# Substitutions in a nanobody against a DUF1330 protein

The target was a DUF1330 domain-containing protein from Alphaproteobacteria.

Target sequence: MTAFYIARVDITDRETYAEYARIAPGTVIAHGGKYRVRDGRTKTLEGKENNARNVVIEFPSFAQAEAWYNSPEYQAIIPTRQEASESDHFIVEGYW

Starting nanobody, numbered sequentially along the chain: EVQLVESGGGLVQAGGSLRLSCAASGSIDTILFQGWYRQAPGKQRVVVASIMSKGRILYSNSVKGRFTISRDNAKNTVYLQMNSLKPEDTAVYYCWLLISPAAFYWGQGTQVTVSS

Here is the predicted structure of the unmutated complex.
Amino acid sequence: MTAFYIARVDITDRETYAEYARIAPGTVIAHGGKYRVRDGRTKTLEGKENNARNVVIEFPSFAQAEAWYNSPEYQAIIPTRQEASESDHFIVEGYW
Amino acid sequence: EVQLVESGGGLVQAGGSLRLSCAASGSIDTILFQGWYRQAPGKQRVVVASIMSKGRILYSNSVKGRFTISRDNAKNTVYLQMNSLKPEDTAVYYCWLLISPAAFYWGQGTQVTVSS
């Protein structure tokens, strides 16, 4: 059963965030992840305006998404992301 | 292949200092990120300090002002100067090195014990 990592990121330091963003995709690919949304165009349909950077990554399973998030290589760059942004992150199981 | 060897750990009284070294050897290409993390018994690893590819340095809040990370490119060696040590700093310290997203390396660790 596929799973999705979803993040809504408010970047507060673009130069620092760019360093994180340059490295993060390779850690995702190493664990079988695929970006499906990476700061693509957003249109708010209802509710408060969403101007955050939206990220959606598909993993082959919930366990692989967890293994990626907890991996030494991803954990090493998390402090850089946290210094440069305010964000919400979660993993959700896919439907089918 | 890259090997990382930590050294400089030991037993020290609270308020003391230690300098950790991390020597890298092997086929080292462009380094993207490098730094130190630590792991206390029964705890998860915590990144302590890191150097980004453009030279920006980040410290965890618990060590800011007390620890200094530095690098000697000629020796492929990263240092962690640890001052004003506290018992809470007791852990195994590991250096790590990221050459590419698929090439992450860490050493065997060096024990740091701070007695009160």

Every structure and binding effect described here was predicted by computation rather than measured.

## Step 1: K54S

According to the structural model, K54S left binding essentially unaffected. In the binder's CDR2, K54 had rested against the target's E19, and the shorter serine formed a hydrogen bond with that glutamate instead. One contact seems to have made up for the other. The starting design remained the parent, the best design so far and the basis for the next substitution.

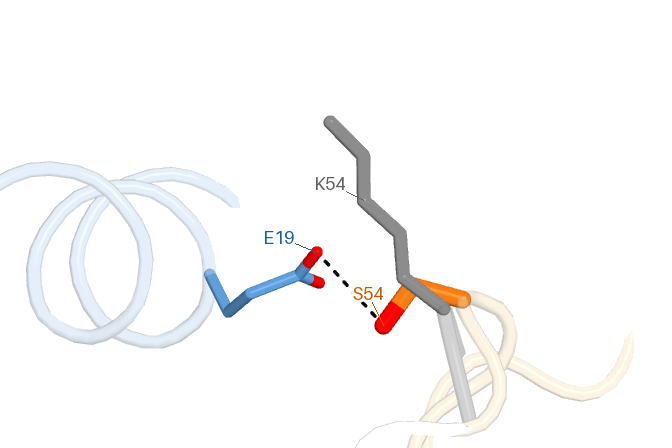
K54S beside target E19, with the old side chain in gray, the new one in orange and the target in blue. In every panel, a dashed line is a polar contact in that particular model; some don't hold up in repeat predictions, and the text doesn't count them.

## Step 2: L32W, K54R and W96Y

L32W, K54R and W96Y together were predicted to reduce affinity compared with the parent. L32 in CDR1 had touched the target's I23, K54 its E19, and W96 in CDR3 its A76. The variant could not be placed reliably on the target, so its contacts offered no explanation, and no single substitution could be blamed. All three were dropped.

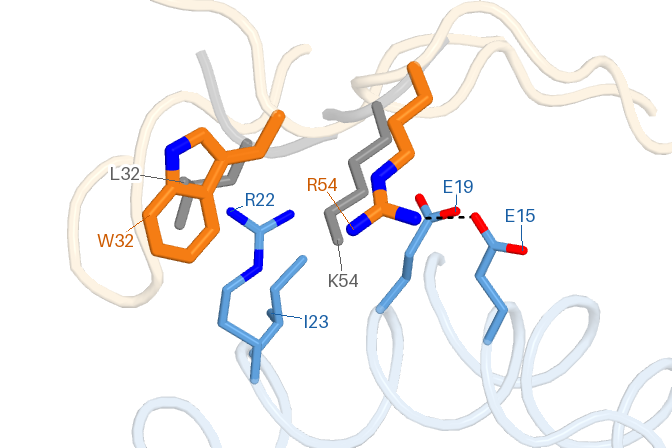
K54R and L32W with target E15, E19, R22 and I23.

## Step 3: L32I, S53H and L98A

With L32I, S53H and L98A in place, predicted binding was about the same as the parent's. L32 and CDR3's L98 had both lain against target I23, while S53 in CDR2 had hydrogen-bonded to target E19 and R22. The variant's position on the target was uncertain, making this weak evidence that those contacts were dispensable. The parent was retained.

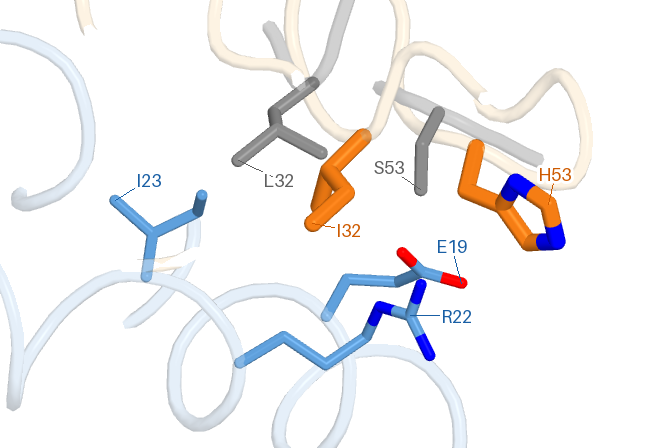
L32I and S53H near target E19, R22 and I23.

## Step 4: F33M

The F33M variant was predicted to be far better able to bind the target. F33 in CDR1 had sat against I23, I77 and T80, a largely nonpolar patch on the target's helices. Methionine kept the contacts with both isoleucines but lost T80.

The gain therefore did not come from touching more residues. A plausible reading is that a slender, flexible side chain fitted this patch more comfortably than a rigid ring. F33M was carried forward.

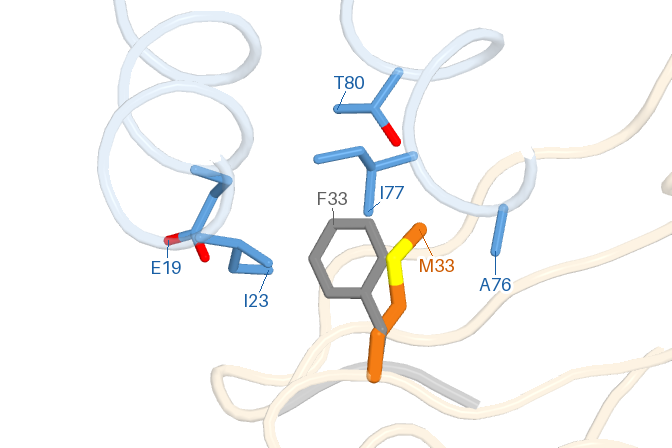
F33M among target I23, I77 and T80.

## Step 5: L32K, M33I and A102Y

Predicted affinity after L32K, M33I and A102Y stood below the parent's. K32 only grazed target R22 and I23, where leucine had made a nonpolar contact with I23. The branched I33 kept target I23 but no longer reached I77. In CDR3, A102 had touched target G26 and T27, whereas tyrosine met G26 and I29.

The binder also shifted, gaining framework contacts with target P72, Q75 and A76 while losing others, including the salt bridge from its R56 to target E15. Poorer nonpolar packing by CDR1 may have contributed, but the substitutions were not separated. None was kept.

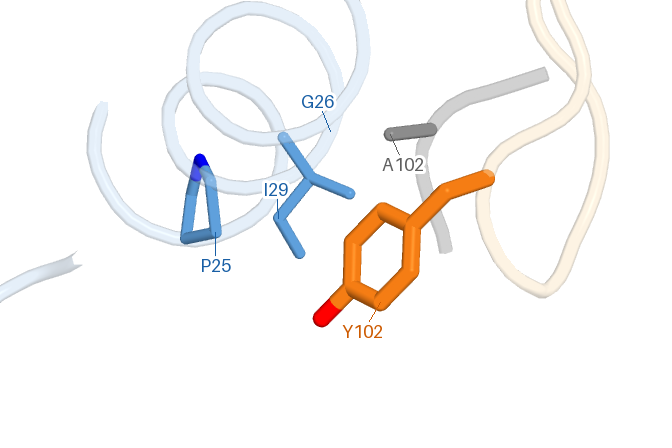
A102Y near target P25, G26 and I29, with the old binder laid onto the new pose.

## Step 6: L98Y

L98Y appeared, in the model, to impair binding severely. In this parent, L98 only brushed target I23, E73 and I77. Tyrosine pressed against I23 and G26 and hydrogen-bonded to the G26 backbone.

Those additions came with a shift of the whole binder, which separated L32 from target I23 and the framework's V47 from target P79. R56 also traded target E15 for E83. The larger ring probably could not be accommodated without disturbing its neighbors, and the substitution was discarded.

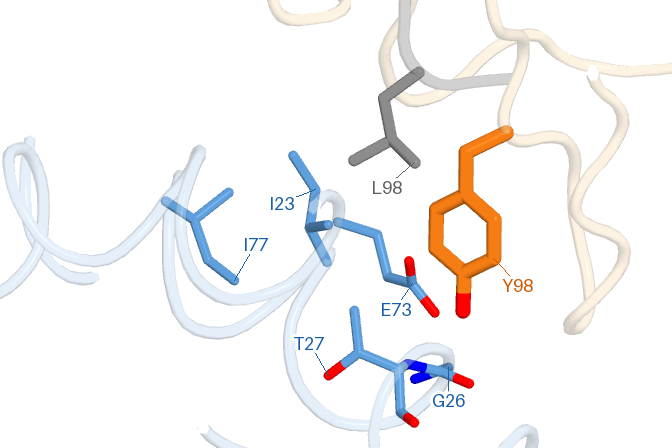
L98Y with target I23, G26, T27, E73 and I77.

## Step 7: F104G

According to the structural model, F104G greatly decreased binding. The CDR3 phenylalanine had covered target P72, E73 and A76, near the start of a helix. Glycine has no side chain to cover that surface and also makes a loop more flexible. Either effect could have mattered, though the variant gave no dependable complex to inspect. F104 stayed.

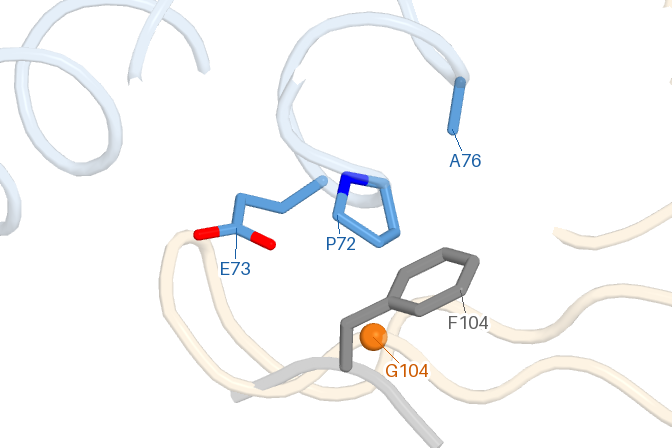
F104G opposite target P72, E73 and A76.

## Step 8: L32R

Compared with the parent, L32R was predicted to reduce affinity. Leucine's contact with target I23 gave way to a positive charge close to the target's own R22. In CDR2, S53 lost its hydrogen bond to R22 and K54 lost touch with target E19, although some new contacts formed elsewhere.

Charge repulsion is a reasonable inference, and it would also fit the decline of the combination containing L32K. Leucine was retained.

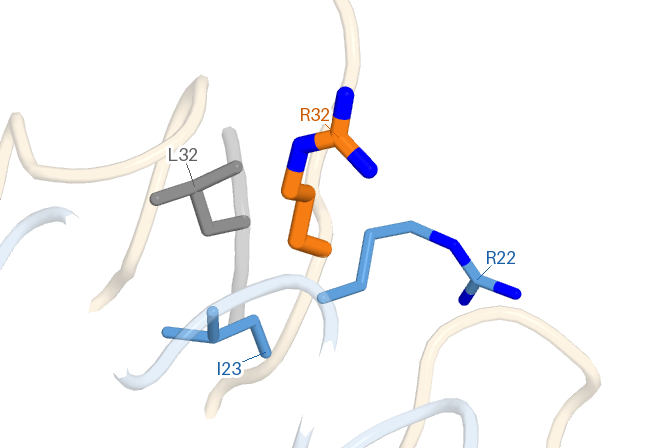
L32R next to target R22 and I23.

## Step 9: M52N, R56Q and W96E

With M52N, R56Q and W96E in place, predicted binding was much weaker than the parent's. M52 in CDR2 had lain against target E19 and T80, R56 had formed a salt bridge with target E15 and a hydrogen bond with T16, and W96 had covered target A76.

No trustworthy arrangement emerged for the variant. The set replaced nonpolar side chains with polar ones and made the binder more negative against an acidic surface, but which change mattered remained unknown. It was dropped.

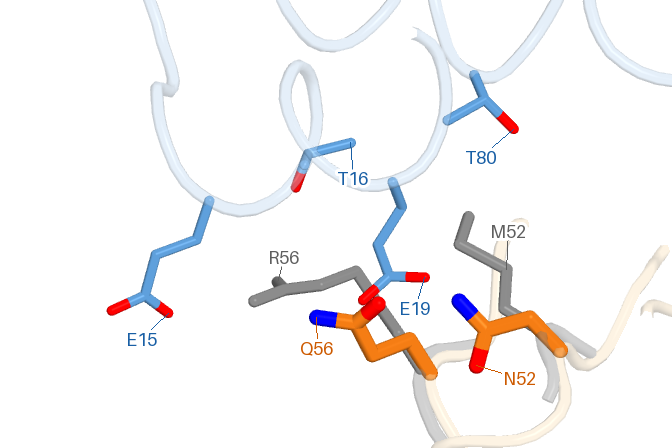
R56Q and M52N near target E15, T16, E19 and T80, with the variant laid onto the earlier design's pose.

## Step 10: M52L

The M52L variant was expected to be better able to bind the target. Leucine touched the same target residues as methionine, E19 and T80, but its surroundings changed. M33 now reached T80, and S53 hydrogen-bonded to E19 through both side chain and backbone. The S53 bond to target R22, the K54 contact with E19 and the R56 salt bridge to target E15 were lost.

The more compact leucine may have let CDR1 and CDR2 settle more snugly. M52L joined F33M in the parent.

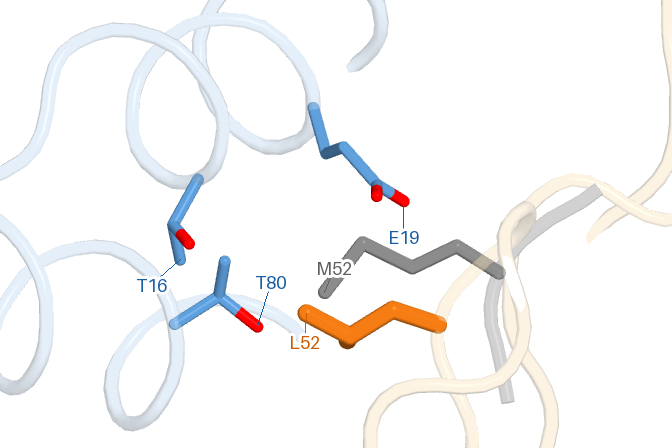
M52L with target T16, E19 and T80.

## Step 11: L98M

Predicted affinity after L98M stood far below the parent's. Methionine kept leucine's contact with target I23 and added E73. S53 regained target R22 and the binder's P101 touched target G26, while K54 lost a salt bridge to target E15 and R56 lost its packing against target E83.

These mixed changes did not readily explain so large a drop. Taken with L98Y, the result suggested little tolerance for side chains longer than leucine here. L98 stayed.

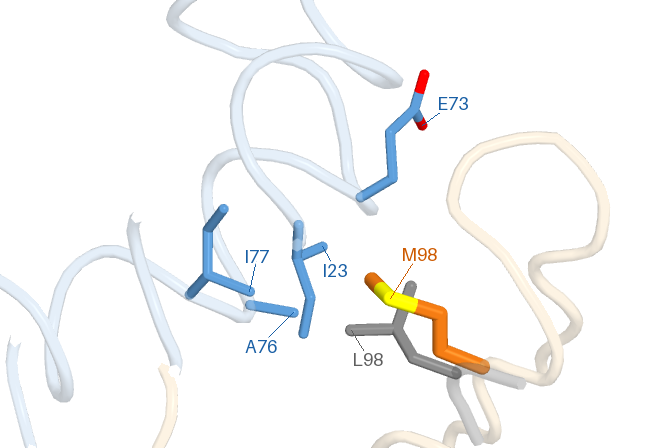
L98M among target I23, E73, A76 and I77.

## Step 12: S53M

S53M appeared to have little effect on modelled binding. Methionine gave up serine's side-chain hydrogen bond to target E19 but kept the backbone one, suggesting that the hydroxyl was not essential. Farther away, F104 moved from target P72 and A76 to I23, and the framework's W106 picked up target E73. The parent was unchanged.

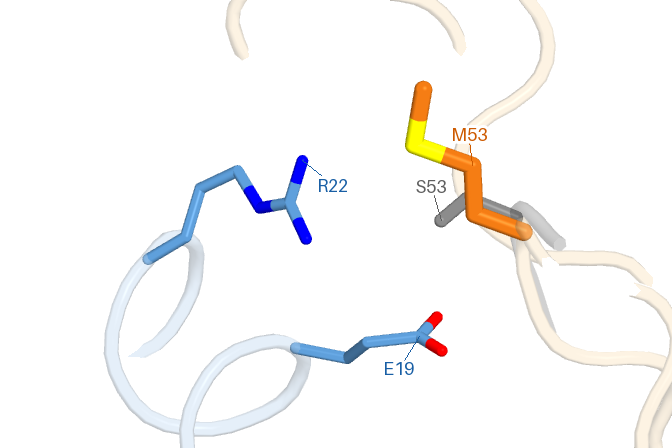
S53M beside target E19 and R22.

## Step 13: D29S, S53A and R56K

According to the structural model, D29S, S53A and R56K together increased binding. Position 29 in CDR1 made no consistent target contact before or after. A53 retained only the backbone hydrogen bond to target E19. K56 preserved arginine's salt bridges to target D13 and E83 and its hydrogen bond to T16, though not its packing against E83. Nearby, K54 gained both a backbone hydrogen bond and packing with E19.

CDR2 may have seated better, and removing an aspartate could have helped near an acidic surface. No substitution was tested alone, so the credit belonged to the set, and all three were carried forward.

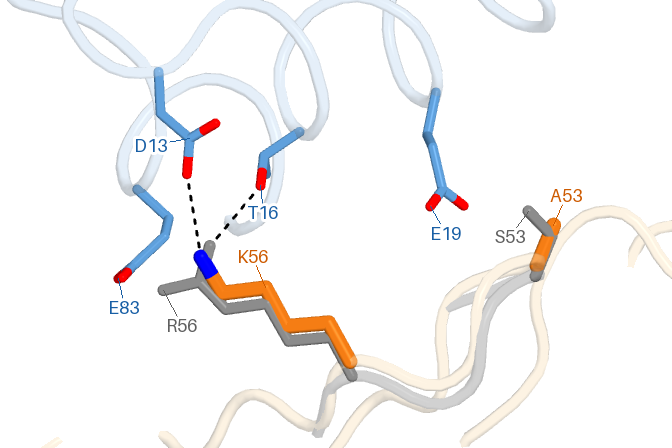
R56K and S53A with target D13, T16, E19 and E83.

## Step 14: L58P

L58P, compared with the parent, was predicted to reduce affinity sharply. At the end of CDR2, L58 had rested against target T80 and E83. The proline variant had no reliable placement on the target. Proline has a shorter reach, restricts the backbone and lacks an amide hydrogen, so it may have both removed the contact and distorted the strand. It was not kept.

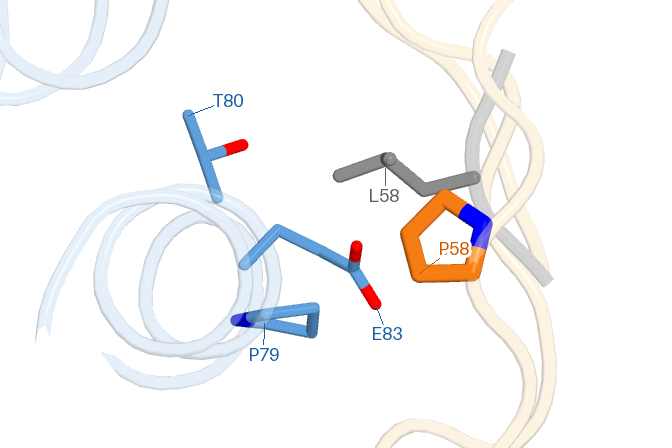
L58P facing target P79, T80 and E83.

## Step 15: A102I

With A102I in place, computed binding was about the same as the parent's. Alanine had no persistent target contact in this parent, whereas isoleucine reached target I23, as did F104. However, L32 and M33 both lost I23. CDR3 seemed to take over that surface from CDR1 for no net benefit, and A102 remained.

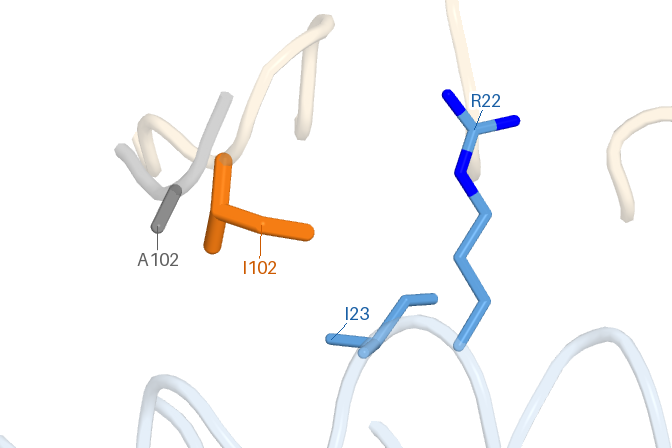
A102I near target R22 and I23.

## Step 16: K54H

The K54H variant was predicted to be about as able to bind as the parent. Lysine had touched target E15 and E19, with a salt bridge to the former and a backbone hydrogen bond to the latter. Histidine lost the salt bridge but kept the rest, adding contact with target T16 and a side-chain hydrogen bond to E19.

As with serine earlier, a polar replacement seemed able to compensate for lysine. The parent kept K54.

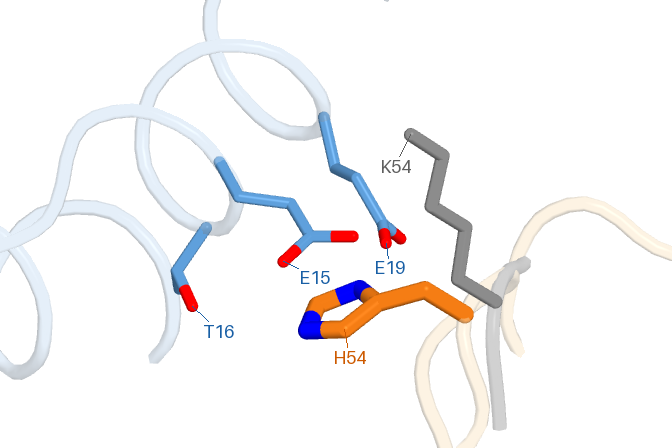
K54H alongside target E15, T16 and E19.

## Step 17: L52F

Predicted affinity after L52F stood below the parent's. Phenylalanine kept leucine's contacts with target E19 and T80 and extended to I23. Yet M33 lost T80, V47 lost target A76, and A53 lost its backbone hydrogen bond to E19.

Despite new contacts with target T16 and T27, the ring seemed to undo part of the fit that had come with leucine. L52F was discarded.

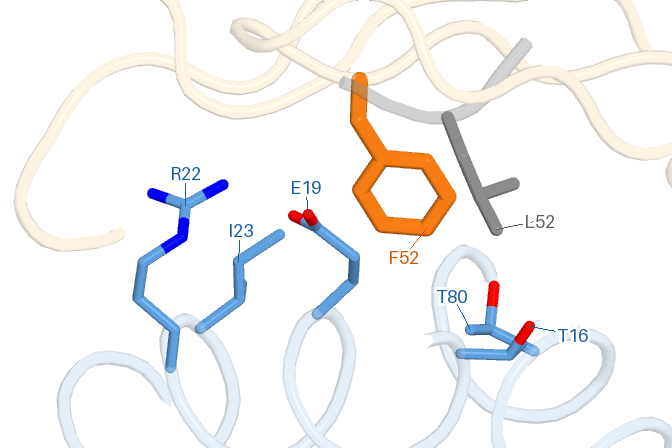
L52F among target E19, I23 and T80.

## The design with D29S, F33M, M52L, S53A and R56K

The best design overall came from step 13. It was predicted to bind far better than the starting nanobody, with a confidently modelled interface.

Final sequence: EVQLVESGGGLVQAGGSLRLSCAASGSISTILMQGWYRQAPGKQRVVVASILAKGKILYSNSVKGRFTISRDNAKNTVYLQMNSLKPEDTAVYYCWLLISPAAFYWGQGTQVTVSS

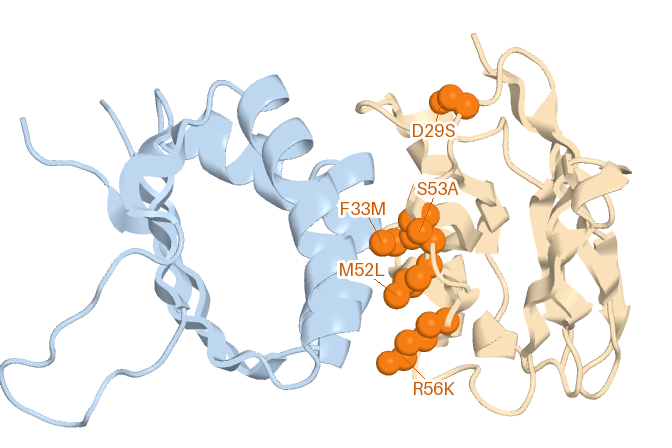
The final complex, with the target in pale blue, the binder in pale orange and the side chains that differ from the start as orange spheres.

## What this target wants from a binder

The predictions favored nonpolar side chains of the appropriate shape over the target's I23, I77 and T80. On the binder, that meant methionine at 33 and leucine at 32, 52 and 98. Phenylalanine fared worse at 33 and 52, as did tyrosine and methionine at 98, even when they touched more target residues.

The favored design also kept F104 over target P72, E73 and A76, and L58 against target T80 and E83. Glycine and proline, respectively, were very costly there. W96 on target A76 and the framework's R45 and V47, along target P72 to P79, completed the surface, though none was tested individually.

At the target's acidic edge, the favored design had a positive residue at binder position 56 bridging D13 and E83, and CDR2 backbone hydrogen bonds to E19. Side chains at 53 and 54 were more negotiable. The predictions argued against a positive charge at binder position 32, beside target R22, and against added bulk that gained a contact by displacing its neighbors.